The starting design was a 124-residue nanobody with no reliably predicted position on its target, the cell division ATP-binding protein FtsE from a Poribacteria bacterium.

Target sequence: MIQVHQVSFSYGELSVLEKVSFRVERGEFAFLVGPSGAGKTTLLRLLFRDLVPTAGDMSILGQQLSELTRLSLPYFRQKIGIVFQDFKFVPHKTVQQNLALPQKLIGAKPAALRENVNKLLHQMGLAHHKDARPADISGNERQRLAIARAVINRPLLLLADAPTGDLDARLSLEMMALLDALNFQGMTILVATSDKQLAQKCNKRIIELRDGSIR

Starting nanobody: ELQLVESGGGLVQAGGSLTVSCAASGRTFMPPAMGWSRQAPGKERELVAGISGFGGADYADSVKGRFTISRDNAKNTLYLQMNSLKPEDTAMYYCAAVLNFIHDEMDRENYDYWGQGTQVTVSG

The two are predicted to dock like this:
Amino acid sequence: MIQVHQVSFSYGELSVLEKVSFRVERGEFAFLVGPSGAGKTTLLRLLFRDLVPTAGDMSILGQQLSELTRLSLPYFRQKIGIVFQDFKFVPHKTVQQNLALPQKLIGAKPAALRENVNKLLHQMGLAHHKDARPADISGNERQRLAIARAVINRPLLLLADAPTGDLDARLSLEMMALLDALNFQGMTILVATSDKQLAQKCNKRIIELRDGSIR
Amino acid sequence: ELQLVESGGGLVQAGGSLTVSCAASGRTFMPPAMGWSRQAPGKERELVAGISGFGGADYADSVKGRFTISRDNAKNTLYLQMNSLKPEDTAMYYCAAVLNFIHDEMDRENYDYWGQGTQVTVSG
């Protein structure tokens, strides 16, 4: 599913990743674990092609990321769900309107779109907030909305950056149980987190990143 | 593989209360949707309560206001608190689960996993 070979990345002179190599198998649920500043977010942005590596090669689903063009990139990204820490909601759109955007992008028919949005709002416990703005719901509810938006189109791969954020331990385990259910349905999942104890409790593969290198 | 084991059944007087439990094992996480069904002698199995991972609970009209479903994800345990019990609540109570997302926890056809059941008998 994911293949990363000798990938390096720098912001100008600031080296963030140095000769990173790893793989994630199709249908695998794995954790990318490391302290703040280890390069986890940068690595996820490279996999989503939000960034381009300084050196090395990456492929996802047999697609070499270096071969993606401006025209092919949107179709590649449609296969991937992503949750960034800053969520990037459209602030003037409601909860249900934000959740509907990925469905609109793939041309879902209005009746199917409404059904898919309503089902997922119910599943995420957000139905009572469907007309609220993202700024007007809690941090926990925004986290659930971000995951819902990332998975409404049933992507083949989910990349999640610290999806438990500031959640307490109980809510963090509930979020992991949600991801585990998606993985059981066949979705490949890579979760970046600094919470090693949470990752260990999930009994999933751990890929350890420290100072820009895999340990 | 996911296994469901019920416990806590027994004999109780009409108007009394009883809690039944369901231990889920064989996976790290509790299923995203779980429920309780019951089957009285000579009757079809009916769902009485369903619950999702984020707190959506729903009930059959026959038990609404008297039964409470809850889950403890840290203990991998599902509960059914039954209050104001009536003789017609006498049944074998079964725990149910599904590993997929569903939108209707009260549709028994959505559930793939079932326990062996625990008997609840309400006298008087």

Nothing was measured in a lab: all structures were computed, and each effect was judged from the modelled interface. Residues were numbered sequentially along each chain, without an antibody numbering scheme.

## Trial 1: L99I

L99I moved a side-chain branch closer to the backbone in the binder's CDR3, where the leucine had no assignable contacts. With L99I installed, the nanobody was predicted to be an inferior binder. Its placement remained uncertain, so no contact explained the loss, and the start remained the current lead.

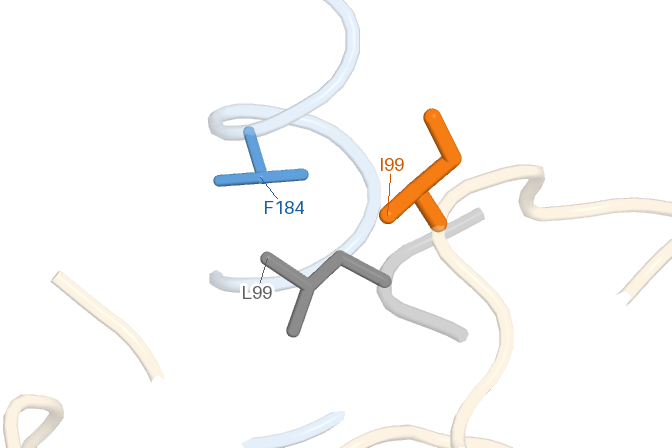
L99I near target F184, with the old side chain in gray, the new one in orange and the target in blue. The close-ups each come from a single predicted structure, whose polar contacts are dashed; the description keeps to bonds found in a majority of the models.

## Trial 2: F29I

F29I removed an aromatic ring from CDR1, at a position whose partners were also unresolved. Swapping it in left a weaker predicted binder, and F29 stayed. The ring may have offered useful nonpolar surface, but there was no dependable complex to check this against.

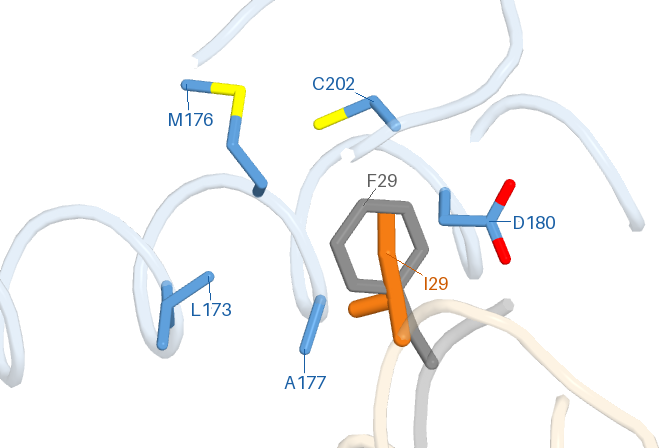
F29I with target L173, M176, A177, D180 and C202.

## Trial 3: H103Y

H103Y exchanged a CDR3 histidine, with no established contacts, for a larger phenolic ring. Against the current lead, the variant roughly tied on predicted affinity. It still lacked a settled position and was not kept.

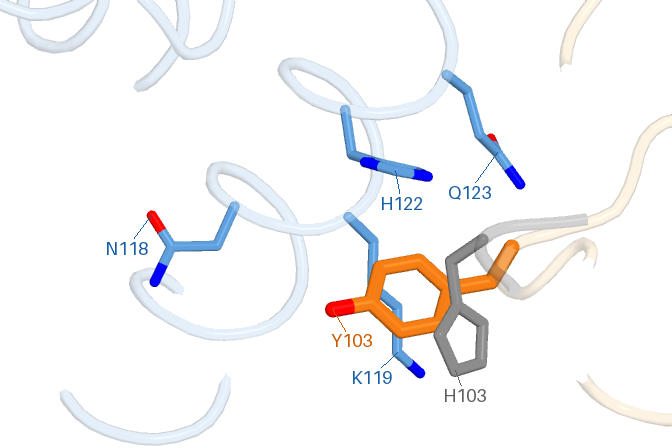
H103Y beside target N118, K119, H122 and Q123.

## Trial 4: E105A

E105A removed a negative charge from CDR3, where the glutamate's partners were unknown. This variant was expected to bind about as strongly as the current lead. Dropping the charge did not resolve the docking, and E105 stayed.

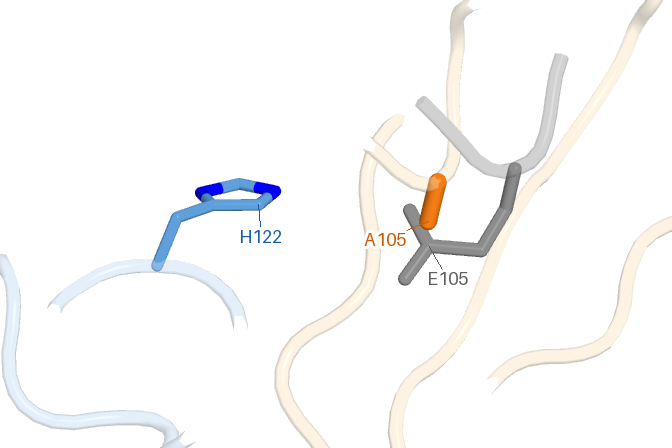
E105A near target H122.

## Trial 5: G53K

G53K put a long, positively charged side chain on a CDR2 glycine with no defined contacts. With it installed, the nanobody was modelled as a roughly equivalent binder. Its placement was still unreliable, and the mutation was set aside.

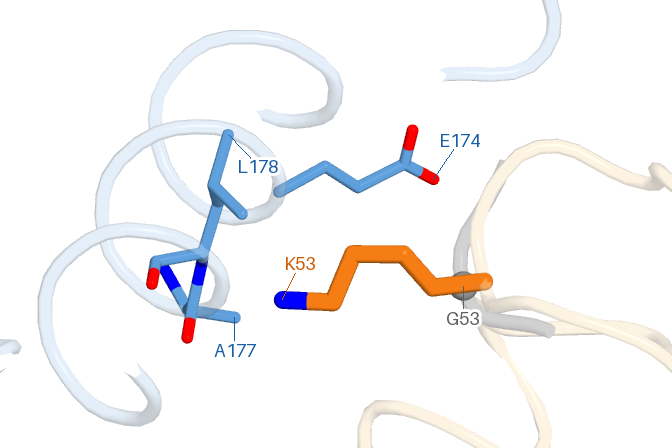
G53K with target E174, A177 and L178.

## Trial 6: G53L

G53L gave the same glycine a branched, nonpolar side chain. The swap left a far stronger predicted binder, which became the current lead.

The nanobody now had a well-defined position, with L53 resting against A177 and L178 on a target helix. Leucine probably covered a hydrophobic patch that glycine could not reach. Since lysine had not helped, the character of the side chain seemed to matter more than added bulk.

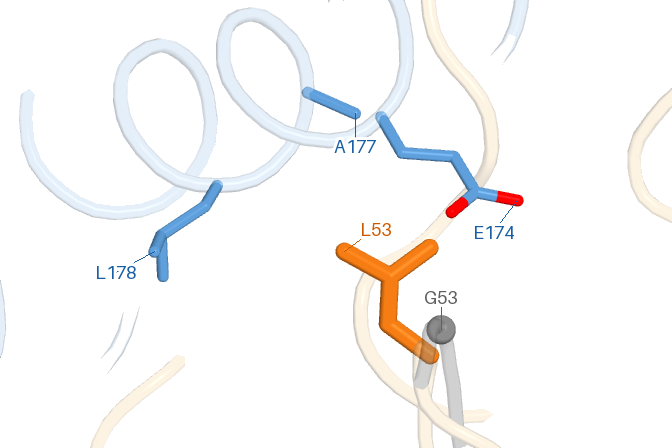
G53L with target E174, A177 and L178.

## Trial 7: F101Y

F101Y added a hydroxyl to a CDR3 ring nestled among target L120, Q123, M124, L178, A181 and L182. The backbone of F101 also hydrogen-bonded to target Q185. The variant came out about level with the current lead on computed affinity and was not kept.

Tyrosine retained most of the packing but lost M124 and the Q185 bond. It gained a backbone-to-backbone hydrogen bond with target A181, while binder A74 met target R170. These changes plausibly cancelled out.

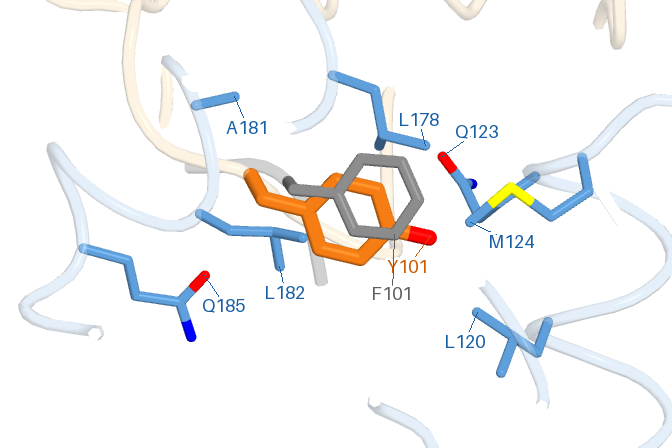
F101Y among target L120, Q123, M124, L178, A181, L182 and Q185.

## Trial 8: F54W

F54W enlarged a CDR2 ring that lay against target M124, R144, M175 and L178. This variant was predicted to bind more weakly than the current lead, so F54 stayed.

Tryptophan lost M175 and instead touched and hydrogen-bonded to target E174. The bigger ring probably sat less well in this largely nonpolar site, and the new bond apparently did not compensate.

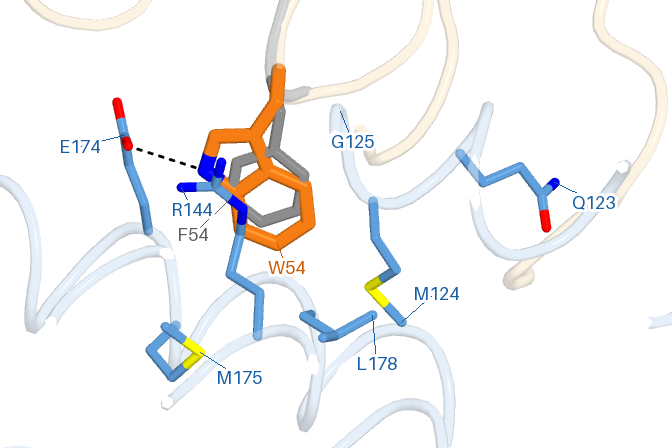
F54W among target M124, R144, E174, M175 and L178.

## Trial 9: F54Q

F54Q replaced that same ring, seated among the target's methionines, leucine and arginine, with a polar amide. With F54Q installed, the nanobody was a far inferior binder in the prediction, and the mutation was dropped.

The complex no longer had a reliable arrangement. This suggested that burial of F54 helped anchor the whole interface.

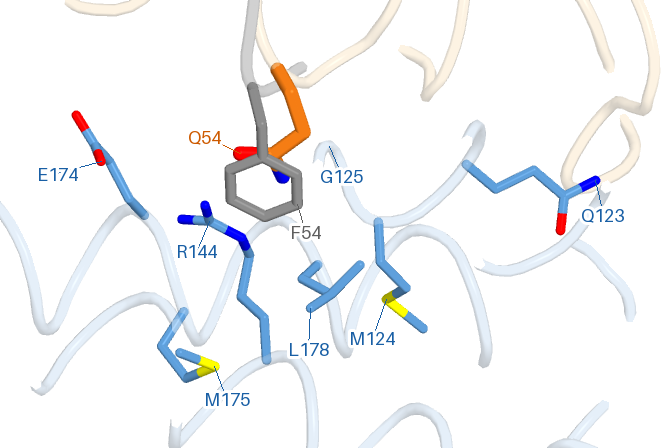
F54Q among target M124, R144, E174, M175 and L178.

## Trial 10: H103W

H103W enlarged the CDR3 histidine, which in the current lead only grazed target K119, Q123 and R154. Swapping in tryptophan gave a stronger predicted binder, and it was carried forward with G53L.

W103 lay against target N116, K119, L120, I152 and R154. The broad indole likely reached nonpolar surface that histidine had left uncovered, including the hydrocarbon portions of lysine and arginine. Tyrosine had been tried only before the binder had a settled position, so the two rings were not directly comparable.

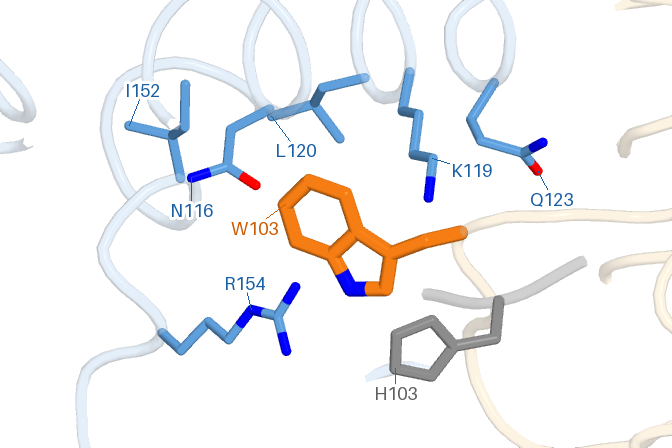
H103W with target N116, K119, L120, Q123, I152 and R154.

## Trial 11: F54M

F54M put a flexible, nonpolar chain in place of the ring touching target M124, R144, M175 and L178. Against the current lead, the variant lost heavily on predicted affinity and was discarded.

Methionine touched the same residues, so the contacts alone did not explain the drop. Taken with tryptophan and glutamine, it suggested that the site depended on phenylalanine's size and flat, rigid shape as well as its hydrophobicity.

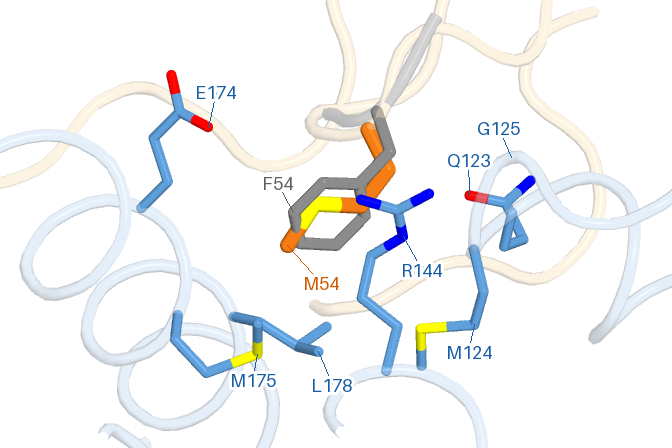
F54M among target M124, R144, E174, M175 and L178.

## Trial 12: L53H

L53H introduced a polar ring where leucine rested on target A177 and L178. This variant was expected to bind far more weakly than the current lead, and L53 stayed.

Histidine gave up that packing for a hydrogen bond to the backbone of target E174. Binder S52 and N73 also lost their hydrogen bonds to target Q123 and E174, respectively, and binder W103 lost target I152. A poor fit at position 53 seemed to disturb the wider interface, consistent with a preference for a nonpolar side chain there.

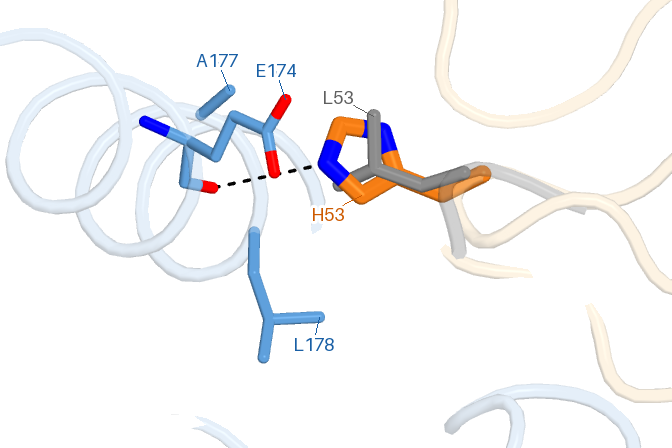
L53H with target E174, A177 and L178.

## Trial 13: N100R

N100R placed a long, positively charged side chain where a CDR3 asparagine touched target F184 and Q185. With it installed, the nanobody was modelled as a superior binder and became the current lead.

In this model R100 contacted only Q185, and no salt bridge appeared. The contacts did not account for the gain.

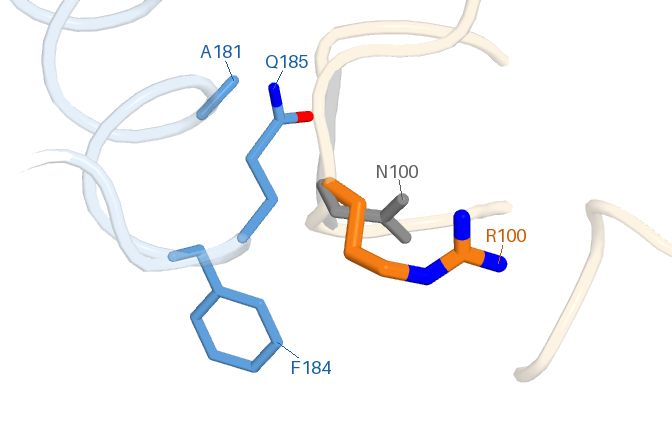
N100R near target A181, F184 and Q185.

## Trial 14: L99I

L99I was tried again, now with the leucine lying against target F184. The swap left an about equally good predicted binder and was not kept.

Isoleucine preserved the F184 contact, although binder F101 lost its backbone hydrogen bond to target Q185. The same mutation had been unfavorable in the starting design, so its effect appeared to depend on the surrounding sequence.

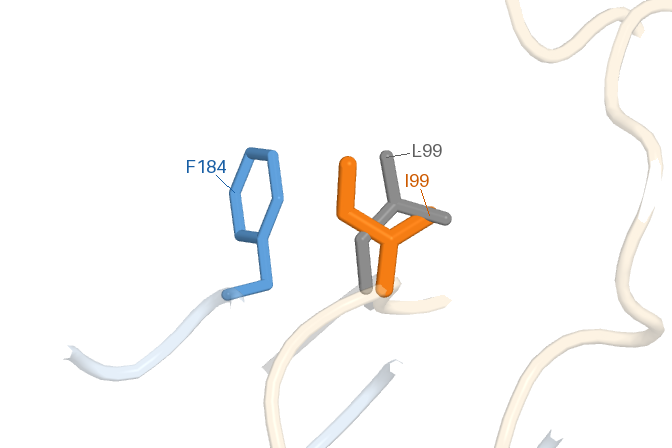
L99I beside target F184.

## Trial 15: E105N

E105N substituted a shorter, neutral amide for a glutamate that leaned on target H122 and hydrogen-bonded to both H122 and Q123. Against the current lead, the variant won on predicted affinity and was carried forward.

N105 kept only the Q123 bond. However, binder D58 now touched and hydrogen-bonded to target H122, and the backbone of binder I102 bonded to target Q123. The smaller residue may have let its neighbors settle closer while keeping a polar contact of its own. Alanine could not have made that side-chain bond, though it had been tested in a different background.

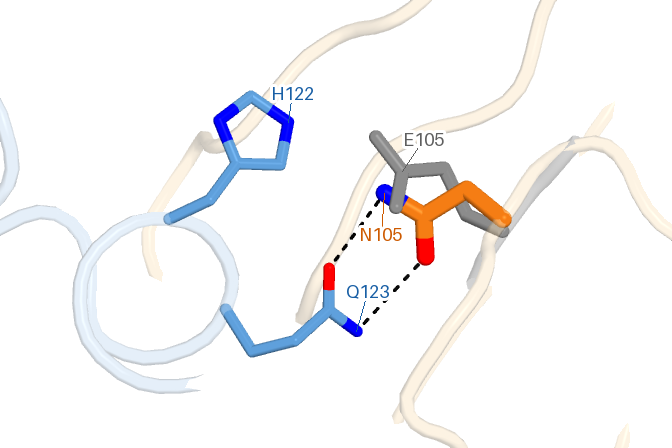
E105N with target H122 and Q123.

## Trial 16: T28W

T28W put a bulky ring on a CDR1 position that only brushed target K201. This variant was predicted to bind about as strongly as the current lead, so T28 stayed.

Tryptophan lay against K201 and hydrogen-bonded to its backbone. These contacts brought no evident benefit, perhaps because they were at the exposed edge of the interface.

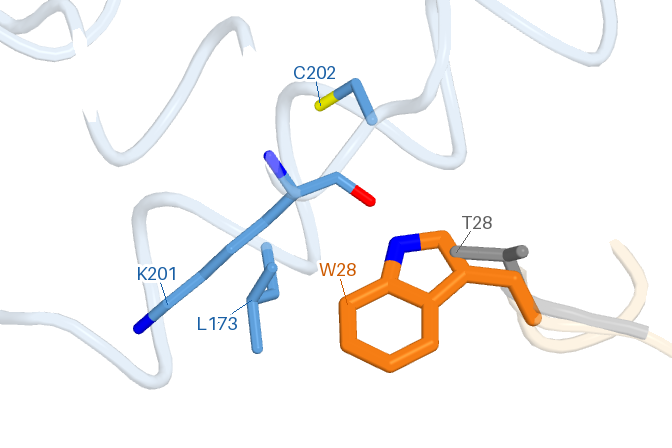
T28W near target L173, K201 and C202.

## The best design

The best design was G53L+N100R+H103W+E105N. It had a confidently modelled interface and was predicted to bind far more strongly than the start.

Final sequence: ELQLVESGGGLVQAGGSLTVSCAASGRTFMPPAMGWSRQAPGKERELVAGISLFGGADYADSVKGRFTISRDNAKNTLYLQMNSLKPEDTAMYYCAAVLRFIWDNMDRENYDYWGQGTQVTVSG

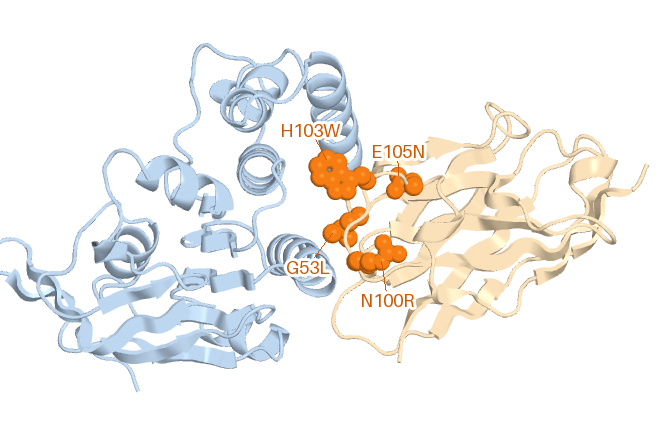
The whole final complex, with the target in pale blue, the binder in pale orange and the side chains that differ from the start as orange spheres.

## What this target wanted from a binder

The predictions favored a nonpolar core laid against the target's helices. It comprised leucine at binder position 53 on target A177 and L178, phenylalanine at 54 among target M124, R144, M175 and L178, and an aromatic ring at 101 by target L120, A181 and L182, where phenylalanine and tyrosine served about equally. Tryptophan at 103 extended the packing toward target I152. Binder F29, which finally rested on target M176, A177, D180 and C202, had been preferred over isoleucine in the starting design.

Around that core, the predictions favored arginine at 100, for unclear reasons, and asparagine at 105, within a hydrogen-bond network involving target H122 and Q123. They argued against glycine, lysine or histidine at 53 and against a larger, polar or flexible replacement at 54. Extra bulk at 28 brought no predicted gain, and at both 53 and 54 a new hydrogen bond did not make up for lost nonpolar packing.